# Fitting a nanobody to the surface of a bacterial cupin

The surface covered by this nanobody was a patch of beta strands and neighbouring loops on a bacterial cupin. It offered a mixture of polar side chains, proline rings and exposed backbone.

Target sequence: MENFCKLADAMQFGAEKMKKTGLFETERLFCDVYCFEPGQSQSPHTHEGSDKIYFVVQGKGRFQIGDEGRELGEQEIAIAPSGQRHGVTNPGPERLVLLVFMAPKPSH

Starting nanobody: QVQLQESGGGLVQAGGSLRLSCAASGSNIRIDHATWYRQAPGKQREWVATMFSDDPKYYASSVEGRFTLSRDNAKNTVYLQMNSLKPEDTAVYYCNLHINGVEYWGQGTQVTVSS

Here is the predicted structure of the unmutated complex.
Amino acid sequence: MENFCKLADAMQFGAEKMKKTGLFETERLFCDVYCFEPGQSQSPHTHEGSDKIYFVVQGKGRFQIGDEGRELGEQEIAIAPSGQRHGVTNPGPERLVLLVFMAPKPSH
Amino acid sequence: QVQLQESGGGLVQAGGSLRLSCAASGSNIRIDHATWYRQAPGKQREWVATMFSDDPKYYASSVEGRFTLSRDNAKNTVYLQMNSLKPEDTAVYYCNLHINGVEYWGQGTQVTVSS
């Protein structure tokens, strides 16, 4: 595993669906970059026993965490704790890039 | 089983208006958010507008001020009101709904704006 990377080198966008690209992964966590064209989303879901952190690198994202929806822009952070339903959509008009951490790694 | 039905397209003169509808049918329908895309011949599909269940709405700069999203929750329907139409708005319009965490696409409806 490389110990250093540039996030920009890992950014990939899909025409049909958002893209996740792995930056780092250990026994205890993973760290990804998520890239969304306008209107693309990661549908709401839950992870029992794992916390997920989102950091907005570029653009604006609409986050649903538990029963709360909120728009976050560059340098803003959200956490989805264990068991909380969460999802994110790029509401547009620009591309959205997120740095994403999850620990511990979810089982399945 | 969820099914989408798009309607409201057609031929209209520049400056005119159309209202597109995207209706979901099936059991236990909860629309999480809705997106409209459009695709003109020979061009890439273009994002037009997005609406969330708690009512935030977002528009592409090319349509802002002219197009308006709305919804009727009782009918599980999302609408795109298109005013002040221009020939550049000519495209097939696609509805994309996320319903109970699952993505669905409409078949597309043609909008043609004549000068």
């Amino acid at each position: 595993m490389e110990n250093f990377c540039k996030l920009a080198d890992a950014m990939q966008f899909g025409a049909e669906k958002m893209k996740k690209t792995g930056l780092f992964e250990t026994e205890r966590l993973f760290c990804d970059v998520y890239c969304f064209e306008p209107g693309q989303s990661q549908s709401p879901h839950t992870h029992e026993g794992s916390d997920k952190i989102y950091f907005v690198v570029q653009g604006k994202g609409r986050f649903q965490i538990g029963d709360e929806g909120r728009e976050l822009g560059e340098q803003e952070i959200a956490i989805a704790p264990s068991g909380q339903r969460h999802g994110v959509t790029n509401p547009g008009p620009e591309r959205l890039v997120l740095l994403v951490f999850m620990a511990p790694k979810p089982s399945h | 089983q969820v099914q989408l039905q798009e309607s409201g397209g057609g031929l209209v003169q520049a400056g005119g208006s159309l209202r597109l509808s995207c209706a979901a049918s099936g059991s236990n329908i909860r629309i999480d958010h809705a997106t409209w895309y459009r695709q003109a011949p020979g061009k890439q599909r273009e994002w037009v507008a997005t609406m969330f269940s708690d009512d935030p709405k977002y528009y592409a700069s090319s349509v802002e001020g002219r197009f308006t999203l709305s919804r009727d929750n009782a009918k599980n329907t999302v609408y795109l009101q298109m005013n002040s139409l221009k020939p550049e708005d000519t495209a097939v319009y696609y509805c994309n709904l996320h319903i109970n965490g699952v993505e669905y696409w409409g078949q597309g409806t043609q909008v043609t704006v004549s000068s």

In each round, a script made substitutions in the working design, the best nanobody found up to that point. All structures were predictions, and every change in binding was computed from them rather than measured.

## CDR1 and the target backbone

Round 1 tested T35Q in CDR1. The starting nanobody had no reliable placement on the cupin, so no contacts could be assigned to its Thr35. The substitution was predicted to strengthen binding greatly and was carried forward. Gln35 lay against target Gly39 and hydrogen-bonded to its backbone. Glycine leaves the main chain accessible, and the longer glutamine probably reached it where threonine fell short.

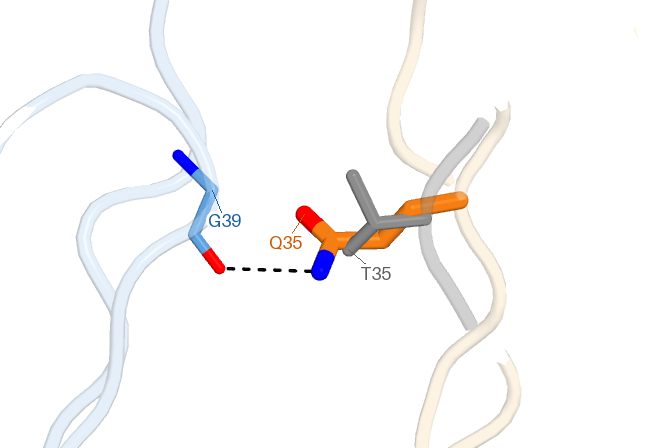
T35Q beside target Gly39, with the old side chain in gray, the new one in orange and the target in blue. Only one of the repeated predictions is pictured each time, with dashes for its possible hydrogen bonds; the text goes by what most predictions agree on, which may be fewer bonds.

## CDR2 and CDR3 across the patch

Round 2 made F52Y, adding a hydroxyl to a CDR2 ring that rested on target Arg62, Thr89 and Pro91. Predicted binding weakened sharply, and Phe52 stayed. The variant could not be placed with confidence. One possibility is that the site had neither room nor a hydrogen-bond partner for the hydroxyl.

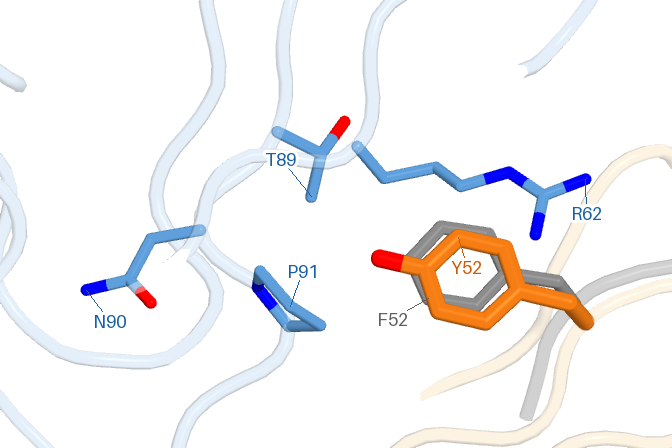
F52Y with target Arg62, Thr89, Asn90 and Pro91.

Round 3 paired Y58F with G101D. The nanobody's Tyr58 had hydrogen-bonded to target Glu71 and leaned on Pro91 and Gly92, while its Gly101 had bonded through the backbone to target Ser43. The pair was predicted to weaken binding greatly and was dropped. No dependable complex emerged, so the effects of removing a hydroxyl and adding a charge could not be separated.

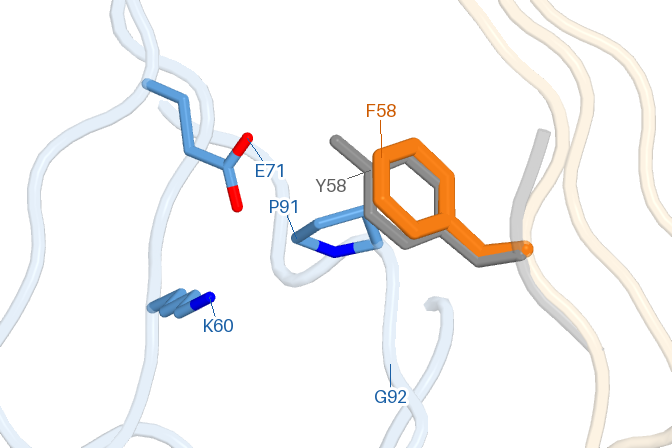
Y58F with target Lys60, Glu71, Pro91 and Gly92.

In round 4, T50W replaced a CDR2 threonine that only grazed target Gly39 and Pro91. Modelled binding became far weaker, so the threonine remained. The variant had no convincing placement, perhaps because tryptophan's double ring was too large for the space.

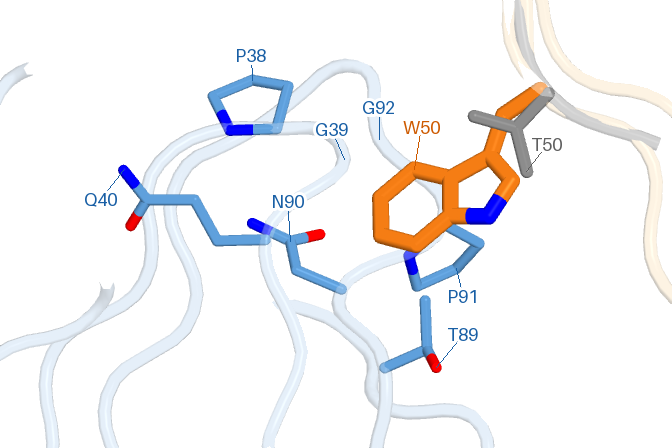
T50W laid onto the earlier design's pose, near target Gly39, Thr89, Pro91 and their neighbours.

Round 5 turned to CDR3 with H98E, where the histidine had lightly brushed target Ser41. A large weakening of binding was predicted, and His98 was retained. The variant's position was uncertain, and such a faint original contact did not explain the loss.

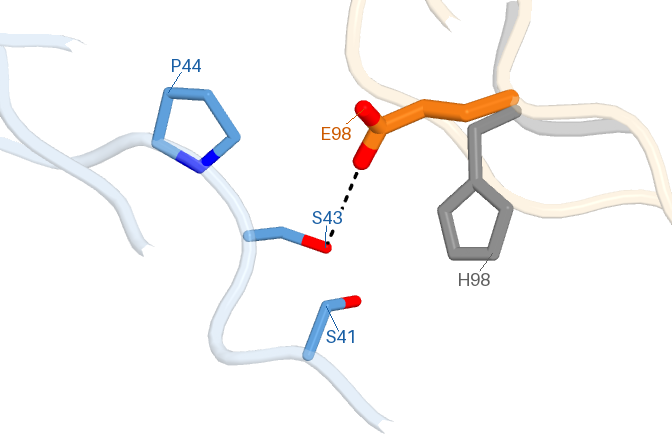
H98E with target Ser41, Ser43 and Pro44.

## Around target Arg62 and Gly39

Round 6 tried P56S, at a CDR2 proline in marginal contact with target Arg62. This was predicted to strengthen binding, and Ser56 joined the working design. The serine also only skimmed Arg62, but elsewhere the nanobody's Tyr37 gained a hydrogen bond to the backbone of target Gly39. Proline restricts a loop's shape, so replacing it may have let the nanobody settle differently.

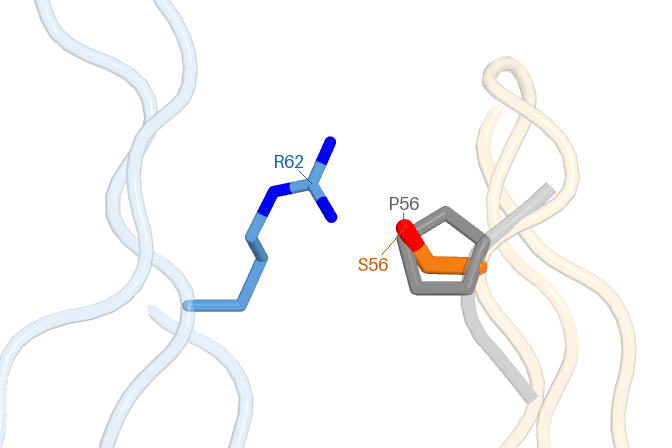
P56S beside target Arg62.

Round 7 combined Q35T with I99V. The nanobody's Gln35 had held the backbone of target Gly39, whereas its Ile99 had no lasting target contact. Together they weakened predicted binding severely, and neither was kept. Thr35 scarcely reached Gly39 and Val99 found no steady partner, although the nanobody's His33 gained a hydrogen bond to target Ser41. The lost glutamine bond was a plausible cause, but this round did not isolate it.

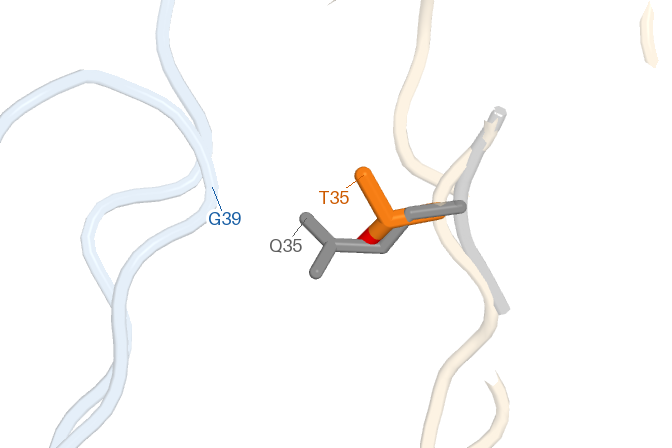
Q35T beside target Gly39.

In round 8, F52D exchanged the ring lying on target Arg62, Thr89 and Pro91 for a short acidic side chain. Binding was predicted to weaken greatly, and the working design stood. No reliable complex formed in the prediction. Aspartate can pair with arginine, but that prospect apparently did not replace the ring's broad nonpolar surface.

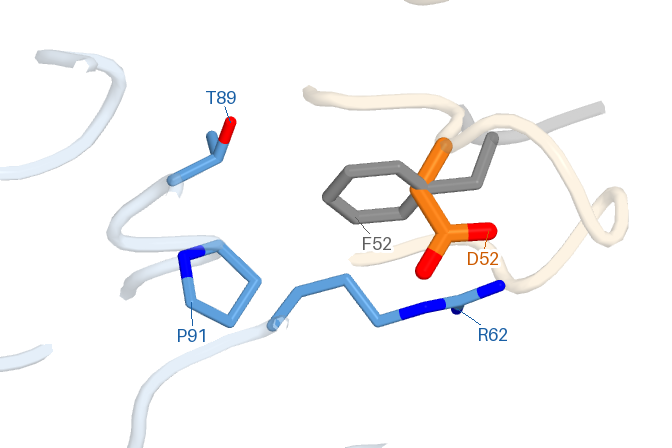
F52D laid onto the earlier design's pose, with target Arg62, Thr89 and Pro91.

Round 9 made D54S, at a CDR2 aspartate that formed a salt bridge with target Arg62. The result was much weaker computed binding, so Asp54 stayed. The variant lacked a trustworthy placement, which suggested that a neutral hydroxyl could not stand in for the charge pair.

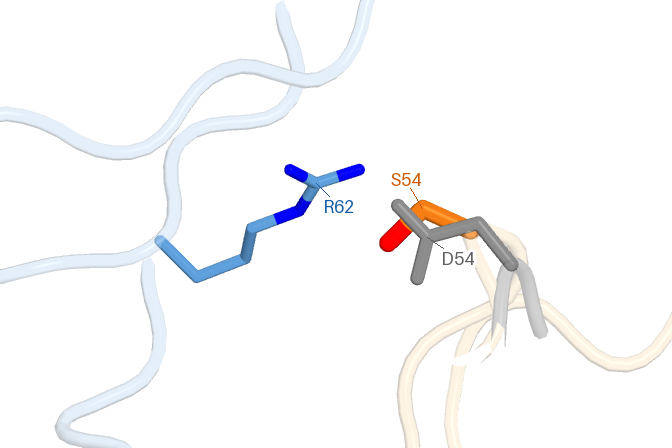
D54S beside target Arg62.

## CDR2 between target Pro91 and Arg62

Round 10 brought T50I and Y58S together. The nanobody's Thr50 had grazed target Gly39 and Pro91, and its Tyr58 had bonded to target Glu71 while resting on Pro91. Predicted binding strengthened, and both substitutions entered the working design.

Ile50 now sat against target Pro91, and Ser58 hydrogen-bonded to the backbone of Pro91 and Gly92. The nanobody's Ser56 also gained a hydrogen bond to target Arg62, while its Tyr37 lost the bond to Gly39. Isoleucine plausibly suited proline's nonpolar ring, and a short serine could approach the loop backbone closely, but neither substitution could be credited alone.

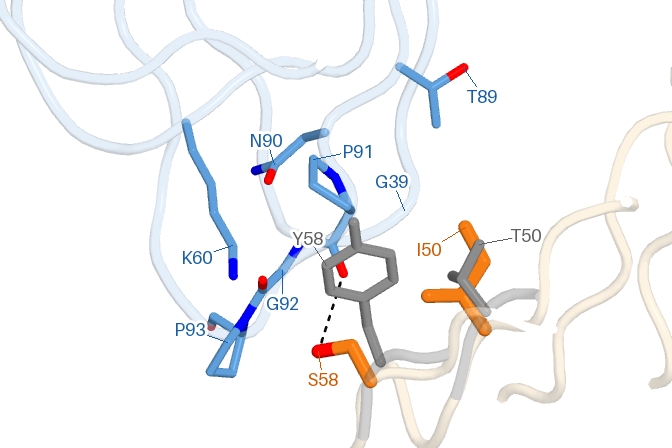
T50I and Y58S with target Gly39, Lys60 and the stretch from Thr89 to Pro93.

Round 11 tested S56T, adding a methyl group to the serine bonded to target Arg62. Predicted binding was essentially unchanged, and the working design kept Ser56. Thr56 made only glancing contact with the arginine, which suggested that this hydrogen bond contributed little.

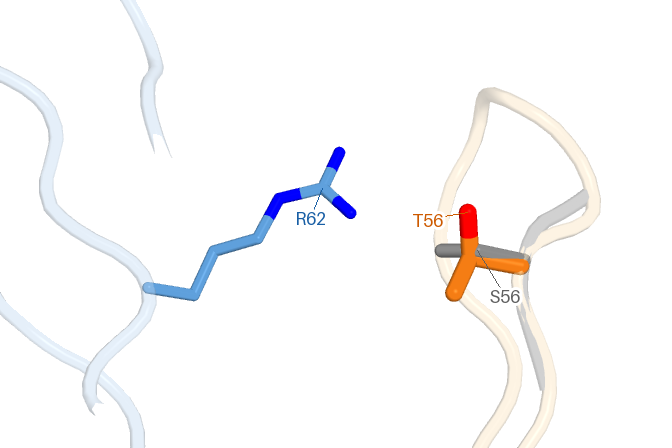
S56T beside target Arg62.

Round 12 applied F52Y to the updated CDR2, where Phe52 still covered target Arg62, Thr89 and Pro91. Once again it was predicted to weaken binding greatly and was discarded. The complex was unresolved, and the nearby changes had seemingly made the hydroxyl no easier to accommodate.

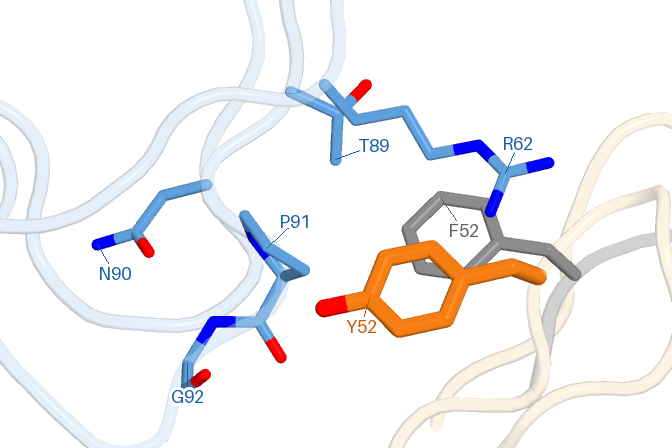
F52Y laid onto the earlier design's pose, with target Arg62 and Thr89 through Gly92.

In round 13, F52N and D54T replaced both the ring on target Arg62, Thr89 and Pro91 and the aspartate paired with Arg62. Modelled binding weakened drastically, and neither was adopted. The variant could not be positioned reliably. Lost packing, lost charge or both could have been responsible.

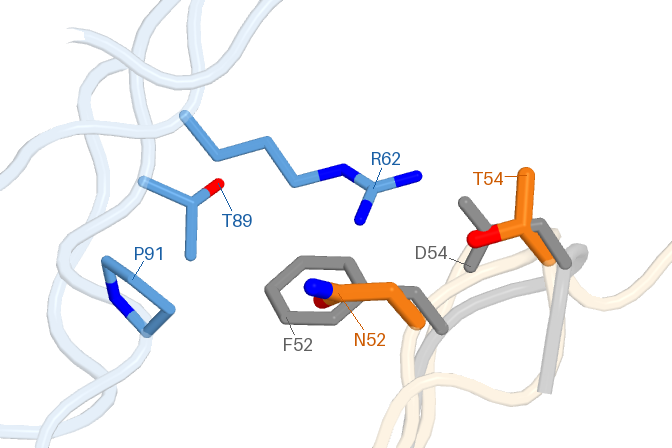
F52N and D54T laid onto the earlier design's pose, with target Arg62, Thr89 and Pro91.

## The strands carrying target Gly39 and Thr89

Round 14 tested Q35T alone, shortening the side chain that lay on target Gly39 and bonded to its backbone. The prediction was for far weaker binding, so Gln35 remained. Thr35 hardly met Gly39, and the nanobody's Ser58 lost its bond to the backbone of target Gly92. Glutamine's reach therefore seemed to matter both locally and for the seating of CDR2.

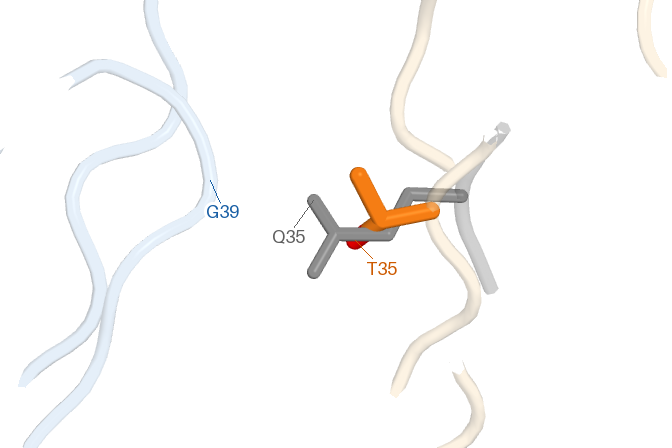
Q35T with target Gly39.

Round 15 made F52N by itself, putting a small amide in place of the ring against target Arg62, Thr89 and Pro91. It was predicted to weaken binding greatly and was set aside. As with tyrosine and aspartate, no credible placement resulted. All these replacements were more polar than phenylalanine, pointing to a preference for a nonpolar ring.

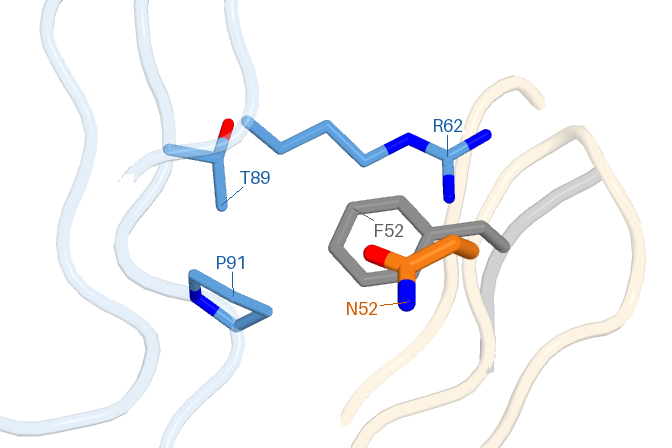
F52N laid onto the earlier design's pose, with target Arg62, Thr89 and Pro91.

Round 16 introduced H33S in CDR1, where the histidine had lightly touched target Ser41 and Thr89. Computed binding weakened steeply, and His33 was kept. Ser33 made no persistent contact with the target. The histidine may have supported neighbouring loops, since its contacts alone did not account for so large an effect.

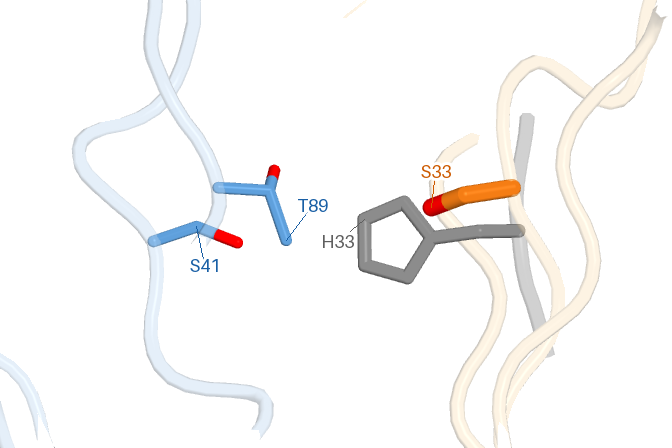
H33S with target Ser41 and Thr89.

## The loops carrying target Pro93 and Pro44

Round 17 combined S58A and Y59R. The nanobody's Ser58 had bonded to the backbone of target Pro91 and Gly92, and its Tyr59 had brushed target Pro93. Binding was predicted to weaken, and the pair was left out. Ala58 only skimmed those target residues, while Arg59 kept a faint contact with Pro93. Alanine's lack of a hydroxyl offered a likely explanation, though the new arginine could also have contributed.

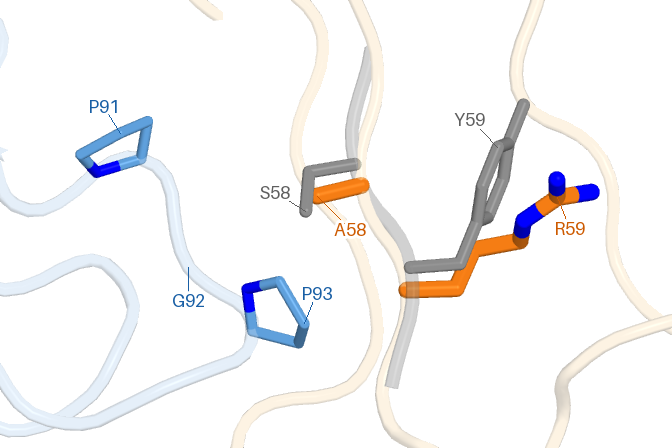
S58A and Y59R with target Pro91, Gly92 and Pro93.

Round 18 paired D54Y with G101E. The nanobody's Asp54 had formed the salt bridge to target Arg62, and its Gly101 had grazed target Ser43 and Pro44. Predicted binding weakened greatly, leaving the working design unchanged. The nanobody shifted, with Glu101 resting on target Pro44 and forming a salt bridge to target Arg85. Meanwhile, its Tyr54 had no stable contact and its Ser56 lost the bond to Arg62. The new contacts apparently did not offset the lost ones, although the substitutions were not tested separately.

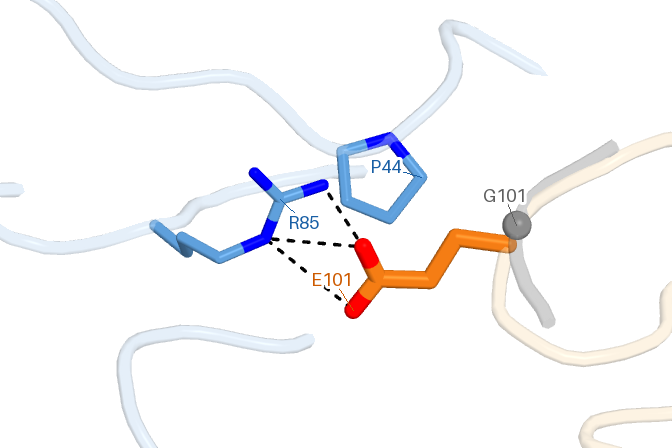
G101E with target Pro44 and Arg85.

## The whole interface

The best design overall came from round 10 and carried T35Q, T50I, P56S and Y58S. It had a confidently modelled interface and was predicted to bind far more strongly than the starting nanobody.

Final nanobody: QVQLQESGGGLVQAGGSLRLSCAASGSNIRIDHAQWYRQAPGKQREWVAIMFSDDSKSYASSVEGRFTLSRDNAKNTVYLQMNSLKPEDTAVYYCNLHINGVEYWGQGTQVTVSS

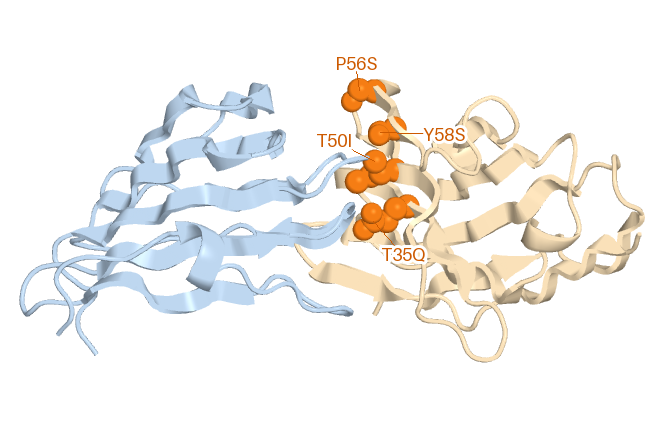
The final complex, with the target in pale blue, the nanobody in pale orange and the side chains that differ from the start as orange spheres.

The predictions favored a binder with glutamine at position 35, long enough to reach the backbone of target Gly39, phenylalanine at 52 against target Arg62, Thr89 and Pro91, and aspartate at 54 to pair with Arg62. At binder position 56, serine was preferred to proline, and threonine served about as well.

Along the target loop from Pro91 to Pro93, they favored a medium-sized nonpolar side chain at binder position 50 together with a small hydrogen-bonding one at 58, here isoleucine and serine. The nanobody's framework Trp47, which was never varied, lay against target Pro38, Gly92 and Pro93.

The predictions argued against polar replacements for the binder's Phe52, even tyrosine, and against shortening Gln35, neutralizing Asp54 or putting tryptophan at 50. They also favored keeping the binder's His33 and His98, where light contact with the target did not mean that a residue was free to change.